Client: The target is a Curtobacterium protein containing a regulator of ribonuclease activity B domain. Its sequence: MPKTTLAKHLALDADQLAQRRALGDRLDRPRFVDHVAAFRSLAAAEAAADDLRALGYTATVKKGLFRTSLEAARPERLDGTEPERFVTEVFGVVDRHGGAYDGWGAAVIPPGSD

The starting antibody Fv: VH: EVQLVESGGGLVKPGGSLRLSCAASGFSIFNNYMHWVRQTPEKRLEWVATIKRFGGEKYFPDSVKGRFTISRDNAKNSLYLQMNSLRAEDTAVYYCARAHVFSIGSDGSIIDVWGQGTTVTVSS VL: DIVMTQTPLSLSVTPGQPASISCKSSQRLQDDNGEDQLNWYLQKPGQSPQLLIYYASYRFSGVPDRFSGSGSGTDFTLKISRVEAEDVGVYYCMQGLELPLTFGGGTKVEIK

This is the structural model for those sequences.
Amino acid sequence: MPKTTLAKHLALDADQLAQRRALGDRLDRPRFVDHVAAFRSLAAAEAAADDLRALGYTATVKKGLFRTSLEAARPERLDGTEPERFVTEVFGVVDRHGGAYDGWGAAVIPPGSD
Amino acid sequence: EVQLVESGGGLVKPGGSLRLSCAASGFSIFNNYMHWVRQTPEKRLEWVATIKRFGGEKYFPDSVKGRFTISRDNAKNSLYLQMNSLRAEDTAVYYCARAHVFSIGSDGSIIDVWGQGTTVTVSS
Amino acid sequence: DIVMTQTPLSLSVTPGQPASISCKSSQRLQDDNGEDQLNWYLQKPGQSPQLLIYYASYRFSGVPDRFSGSGSGTDFTLKISRVEAEDVGVYYCMQGLELPLTFGGGTKVEIK
Repeated sequence: MPKTTLAKHLALDADQLAQRRALGDRLDRPRFVDHVAAFRSLAAAEAAADDLRALGYTATVKKGLFRTSLEAARPERLDGTEPERFVTEVFGVVDRHGGAYDGWGAAVIPPGSD
Repeated sequence: EVQLVESGGGLVKPGGSLRLSCAASGFSIFNNYMHWVRQTPEKRLEWVATIKRFGGEKYFPDSVKGRFTISRDNAKNSLYLQMNSLRAEDTAVYYCARAHVFSIGSDGSIIDVWGQGTTVTVSS
Repeated sequence: DIVMTQTPLSLSVTPGQPASISCKSSQRLQDDNGEDQLNWYLQKPGQSPQLLIYYASYRFSGVPDRFSGSGSGTDFTLKISRVEAEDVGVYYCMQGLELPLTFGGGTKVEIK
């Protein structure tokens, strides 16, 4: 199954950021950003999780019937080049361990909040 | 321009099946939770299915669980609802709906785009 | 399931006058980030619903500022400061906190 490329994920980020701007999301405010990836091997997922924990992420591995999932989170801002930076970083760790990066999400911080 | 267009509705007898399709344009459905929401003849809105963006976990209310299946094809940018064992109370306009971005694992939702709807009529 | 109770069932409003719609939930809608997961939709005649307000009080892009949302916890209000002909339709609240997503019964607004 062909993996999604880093370039594809960076293009999808533009789509997500456009949706957040439509809500008035305060992109310059830190919030937990959650990343998802899939692995065929529990050992590979745990190795990727260990590398992400060393970079300051919290990481959780869940074994499923046909695939293992990895979730990783760290506080991040969403403005400027920050999404390119953290997507490139997490994608790189996941890809190095043979996983498939599935993207990221975060809470909306609405206008007028602290 | 962001758009959702449903198709596949029609008249069907109780016990029959229909497959609804939803074509998305102007955005990639890969980034979003997607829902099906129906509007009954009494104009009540009722949630009937969700598929999460990551992992593809699927959720249904008890009223349709075991009879309806949701799926998506990210390459075709399309969402599907397979409806089996249809009943009179399934008669409704069915909307495809995009949930705006949120935290991973959240069950919460902001629906920011609705399709035009496709009508399903279940009658003898 | 979270029950959403919407009042009134209908409003007949003179153009230019205000309108107010109430939505009450059977439990608190505040999420872990402190935001009330209450959204308002308008369904104009012959159209699908469209988002007006999210998180109880924030206007979606392109929504006129005559629409405002307020309230917290279990009690929420949508106000239209000056009703215009284009505001005719059915208004729904929806809780987005948890599945099943649940909607209020709707409030029909018409011009008299």

Where is the site?

Consultant: It spans a helical face from His9 to Leu23, strands around Val36 and Trp104, and a loop through Pro110. Binder residues carry HC or LC for heavy or light chain, numbered sequentially along each; unprefixed residues are the target's. All structures and outcomes here are computed, with verdicts resting on predicted scores rather than measured affinities.

Client: HC Gly55 has no lasting target contact. What does HC glycine 55 to arginine do?

Consultant: Predicted affinity is about level, so the starting design remains the incumbent. The arginine forms a salt bridge with Asp102 but lies near the positive Arg67, so attraction and repulsion may cancel.

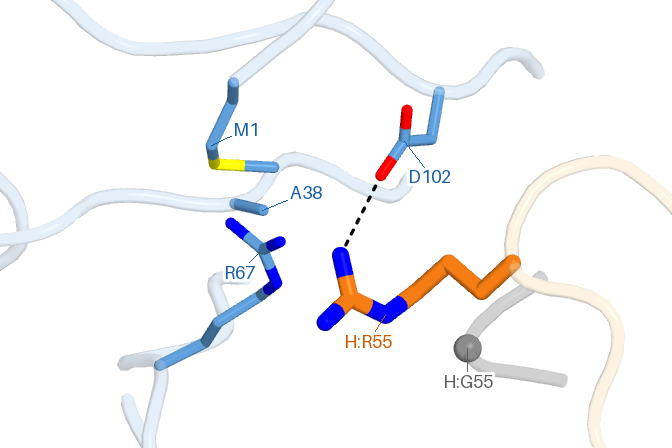
HC glycine 55 to arginine near Arg67 and Asp102, with the old side chain gray, the new orange and target residues blue. Here and below, any dashes link polar atoms that lie close in one sampled model; the discussion ignores those that don't recur across predictions.

Client: And HC phenylalanine 54 to tyrosine? The ring rests against Val36, Asp102, Gly103 and Trp104.

Consultant: The mutant roughly ties and is not kept. Tyrosine hydrogen-bonds to the Asp102 backbone but leaves Val36 and Trp104, plausibly an even trade.

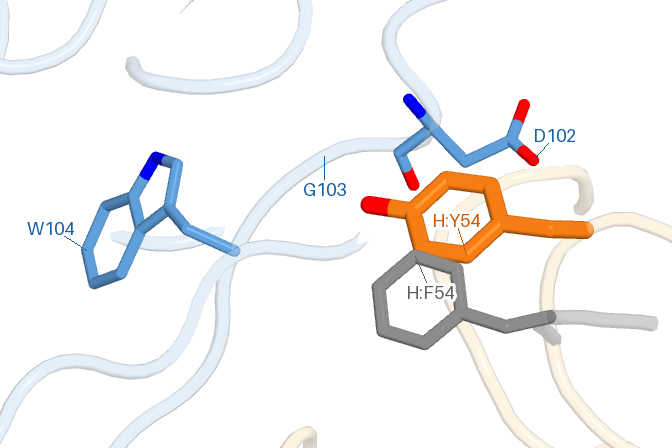
HC phenylalanine 54 to tyrosine beside Asp102, Gly103 and Trp104, with the old binder overlaid on the new pose.

Client: LC Tyr58 lies against Pro110 and Pro111. What about LC tyrosine 58 to phenylalanine?

Consultant: The score hardly moves, and the incumbent stays. Both proline contacts persist, suggesting the hydroxyl adds little.

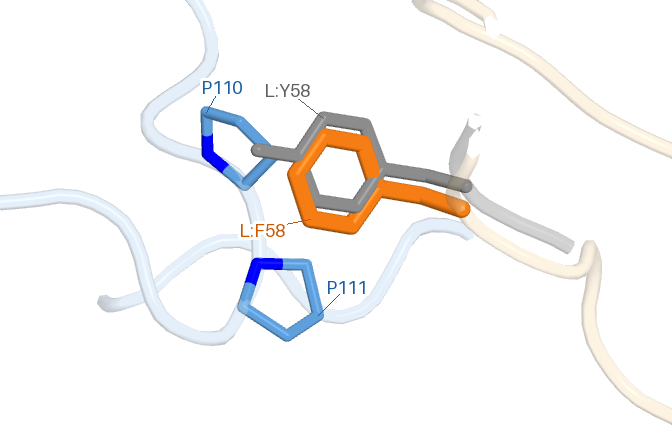
LC tyrosine 58 to phenylalanine beside Pro110 and Pro111.

Client: Suppose HC arginine 53 to serine comes with HC arginine 98 to tyrosine. The former arginine hydrogen-bonds to the Trp104 backbone; the latter touches Gln19.

Consultant: Predicted affinity falls sharply. HC Tyr98 hydrogen-bonds to Gln19, but HC Asn32 stops doing so, and HC Ser53 makes no stable contact. Either lost bond could matter; the edits cannot be judged separately.

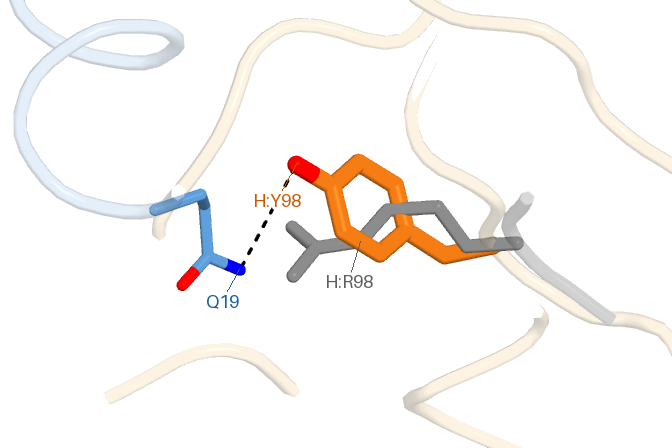
HC arginine 98 to tyrosine beside Gln19.

Client: Back at the two prolines, how does LC tyrosine 58 to isoleucine fare?

Consultant: It is inferior by the score. Isoleucine still touches both, but the backbone hydrogen bond between LC Ser61 and Ala22 disappears. A side chain branching close to the backbone may shift how this loop sits.

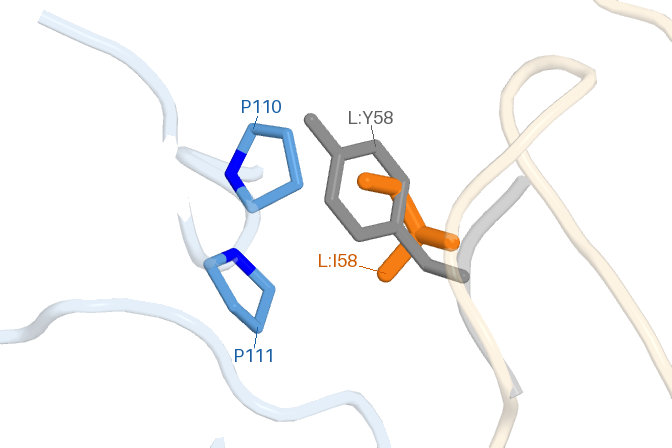
LC tyrosine 58 to isoleucine beside Pro110 and Pro111.

Client: LC Phe60 covers Ala22 and Leu23. What of LC phenylalanine 60 to tryptophan?

Consultant: Predicted affinity falls. Those contacts survive, but LC Ser61 again loses its bond to Ala22, perhaps because the larger ring holds the loop off the helix.

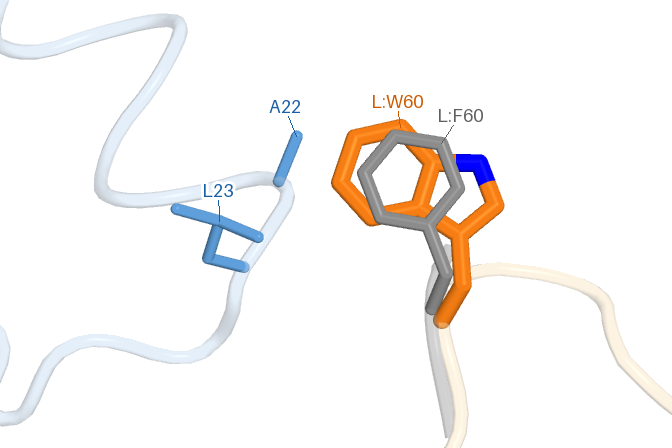
LC phenylalanine 60 to tryptophan beside Ala22 and Leu23.

Client: Take HC serine 28 to tryptophan with HC arginine 98 to asparagine. The serine's backbone bonds to Asp15, and the arginine leans on Gln19.

Consultant: This mutant is far inferior by the score. Its predicted placement is too uncertain for contacts to explain why, and neither edit can be singled out.

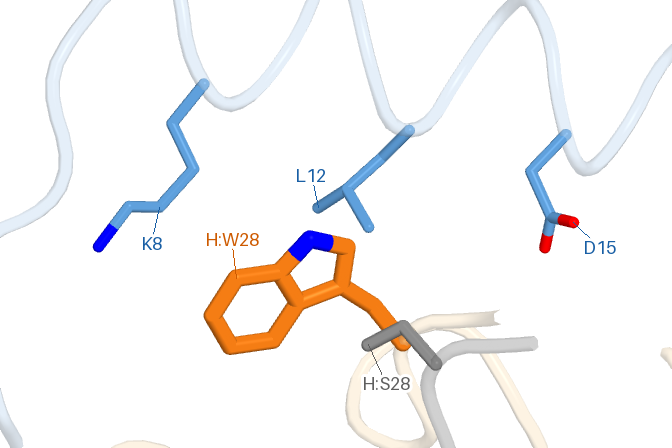
HC serine 28 to tryptophan with Lys8, Leu12 and Asp15.

Client: What about HC serine 28 to glutamate, at that Asp15 contact, with LC glutamate 35 to tyrosine, where the glutamate touches Pro110?

Consultant: Predicted affinity rises, making this the incumbent. HC Glu28 keeps the backbone bond and settles against Leu12 and Asp15, HC Asn31 gains a hydrogen bond to Asp15, and LC Tyr35 meets Pro110. A longer side chain along the helix and a ring against proline could each help, but their shares are unknown.

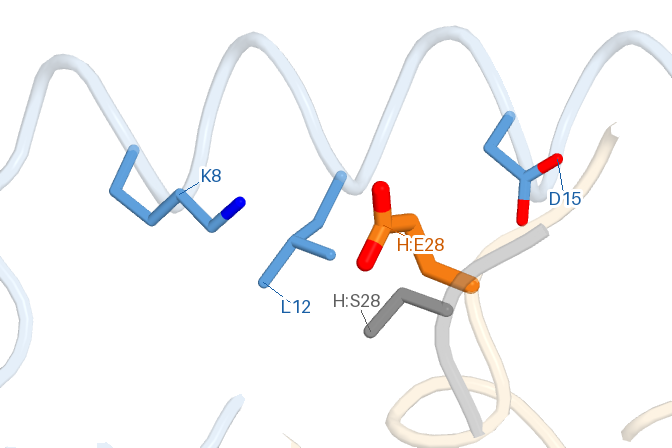
HC serine 28 to glutamate near Lys8, Leu12 and Asp15.

Client: HC Ile104 now contacts Asp34, His35, Val36 and Glu71. Does HC isoleucine 104 to valine matter?

Consultant: Hardly, by the score, so isoleucine stays. Valine keeps all but His35, suggesting the extra carbon contributes little.

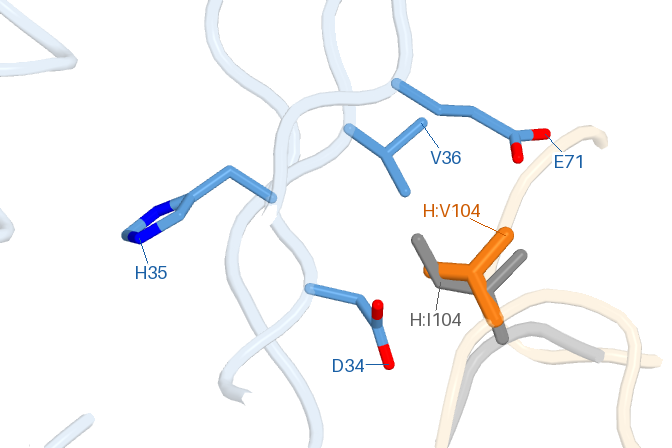
HC isoleucine 104 to valine among Asp34, His35, Val36 and Glu71.

Client: In the framework, LC Tyr54 touches Leu23 and Pro110 and hydrogen-bonds to the Leu23 backbone. What happens with LC tyrosine 54 to tryptophan?

Consultant: The mutant is superior by the score and becomes the incumbent. Tryptophan preserves those interactions and also reaches Val108 and Pro111, although LC Tyr55 lets go of Val108. The broader ring probably bridges the nonpolar surfaces of helix and loop more fully.

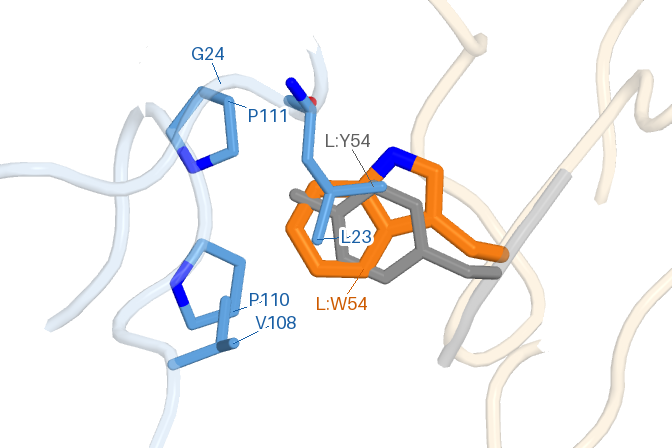
LC tyrosine 54 to tryptophan among Leu23, Val108, Pro110 and Pro111.

Client: Consider HC glutamate 28 to threonine with HC phenylalanine 54 to methionine. The glutamate lies along Leu12 and Asp15, the ring against Val36, Asp102 and Gly103.

Consultant: Predicted affinity falls steeply. HC Thr28 keeps Leu12 and the backbone bond but no longer nestles against Asp15, while HC Met54 touches only Asp102. Thinner packing at either position, or both, may be responsible.

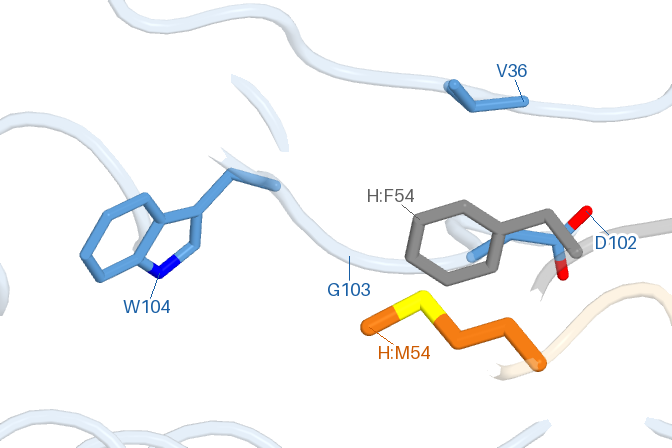
HC phenylalanine 54 to methionine near Val36, Asp102, Gly103 and Trp104.

Client: In the incumbent, HC Phe102 just grazes Arg20, Gly105 and Ala106. How about HC phenylalanine 102 to methionine?

Consultant: Predicted affinity rises, and the edit joins the incumbent. The position regains the starting design's backbone hydrogen bond with Ala106, and the HC Ile104 backbone bonds to Asp34. A flexible side chain probably lets this binder loop settle against the target.

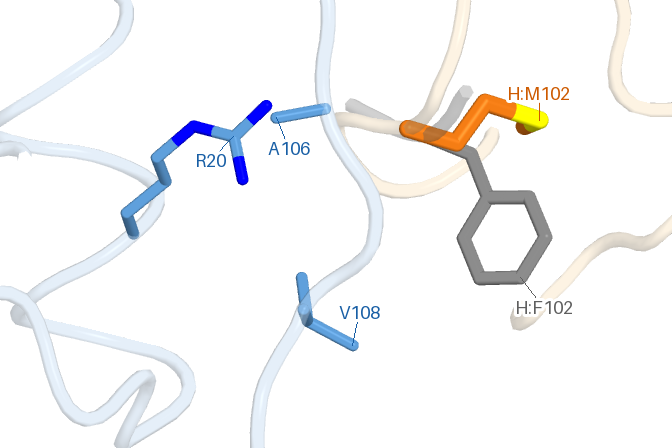
HC phenylalanine 102 to methionine near Arg20, Ala106 and Val108.

Client: HC Asn32 hydrogen-bonds to Gln19. What follows from HC asparagine 32 to tyrosine?

Consultant: The result is far inferior by the score. Tyrosine still bonds to Gln19, but HC Val101 loses Arg20, and HC Met102 and HC Ser103 lose their backbone bonds with Ala106. Its bulk seems to displace the neighbouring loop.

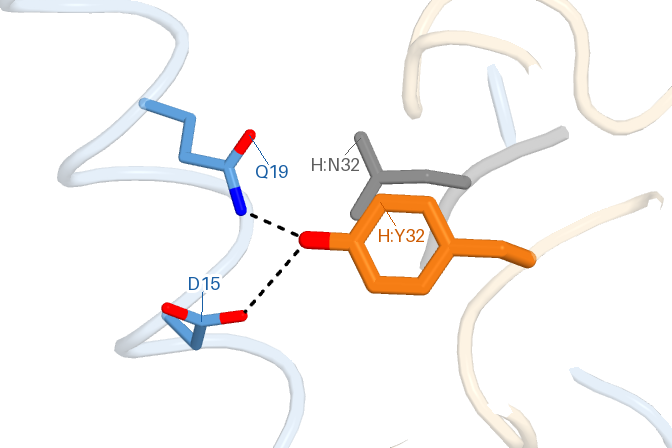
HC asparagine 32 to tyrosine beside Asp15 and Gln19.

Client: And HC asparagine 32 to methionine, at the same Gln19 contact?

Consultant: Again predicted affinity falls a long way. Methionine touches Asp15 and Gln19 without the hydrogen bond, and HC Asn31 loses its bond to Asp15, though HC Glu28 gains a salt bridge to Lys8. Together, these mutants suggest the position needs both small size and polarity.

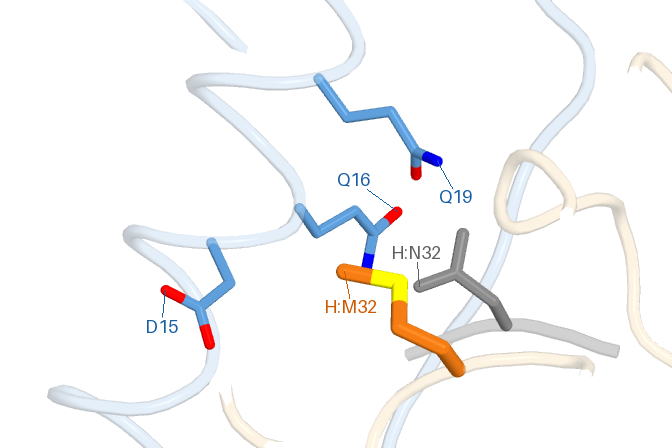
HC asparagine 32 to methionine beside Asp15, Gln16 and Gln19.

Client: HC Val101 sits against Gln16, Gln19 and Arg20. What does HC valine 101 to tryptophan give?

Consultant: A mutant that is greatly inferior by the score. The ring keeps Gln16 but trades the others for Trp104 and Gly105. Backbone bonds from HC Ser103 to Ala106 and HC Ile104 to Asp34 vanish, which suggests crowding.

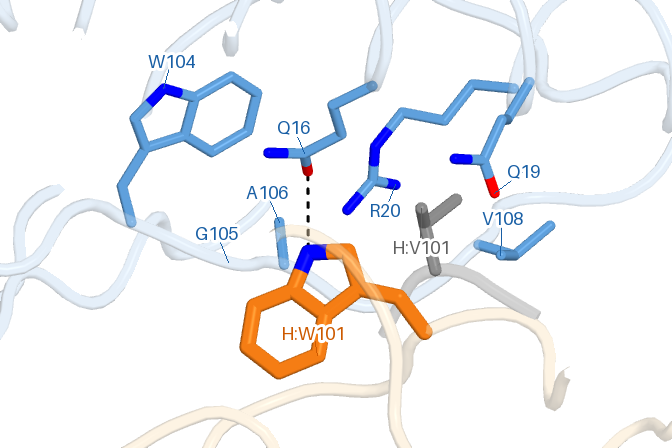
HC valine 101 to tryptophan among Gln16, Gln19, Arg20, Trp104 and Gly105.

Client: What about LC tyrosine 58 to arginine, where the ring still lies against Pro110 and Pro111?

Consultant: Predicted affinity is essentially unchanged, and tyrosine stays. Arginine contacts both prolines and hydrogen-bonds to the Pro111 backbone. Its long chain and flat tip may replace a ring in a way isoleucine cannot.

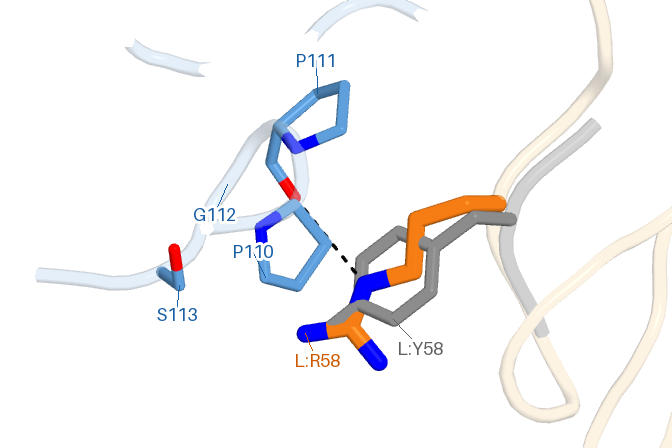
LC tyrosine 58 to arginine near Pro110, Pro111, Gly112 and Ser113.

Client: Which design is best overall?

Consultant: The incumbent carrying HC serine 28 to glutamate, HC phenylalanine 102 to methionine, LC glutamate 35 to tyrosine and LC tyrosine 54 to tryptophan. It is far superior to the start by the score, with a confidently predicted interface.

Its sequence: VH: EVQLVESGGGLVKPGGSLRLSCAASGFEIFNNYMHWVRQTPEKRLEWVATIKRFGGEKYFPDSVKGRFTISRDNAKNSLYLQMNSLRAEDTAVYYCARAHVMSIGSDGSIIDVWGQGTTVTVSS VL: DIVMTQTPLSLSVTPGQPASISCKSSQRLQDDNGYDQLNWYLQKPGQSPQLLIWYASYRFSGVPDRFSGSGSGTDFTLKISRVEAEDVGVYYCMQGLELPLTFGGGTKVEIK

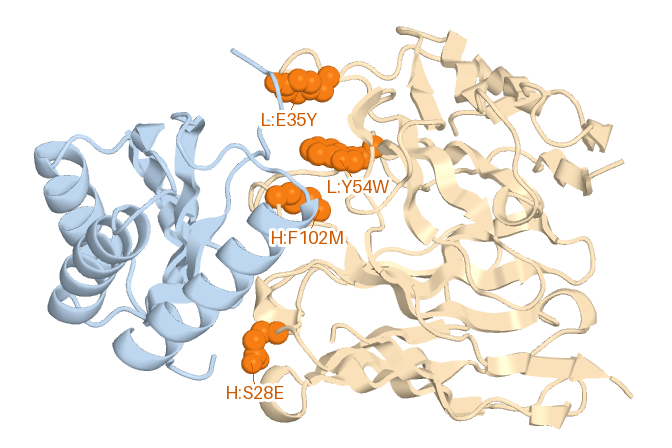
The final complex, with the target pale blue, the binder pale orange and side chains differing from the start as orange spheres.

Client: So what does this target want from a binder?

Consultant: The predictions favor broad, flat side chains over Leu23 and the proline loop: tryptophan at LC 54, phenylalanine at LC 60, and tyrosine, phenylalanine or arginine at LC 58. Glutamate at HC 28 and tyrosine at LC 35 are supported only as a pair.

Against the helix, they favor small, polar HC Asn32 and compact HC Val101. Flexible HC Met102 appears to allow backbone pairing with Ala106, while isoleucine or valine at HC 104 and a ring at HC 54 suit the strands.

They disfavor tyrosine or methionine at HC 32, tryptophan at HC 101 or LC 60, and isoleucine at LC 58. Keeping HC Arg53, HC Arg98 and the HC 54 ring is prudent, although the evidence against removing them comes only from paired edits.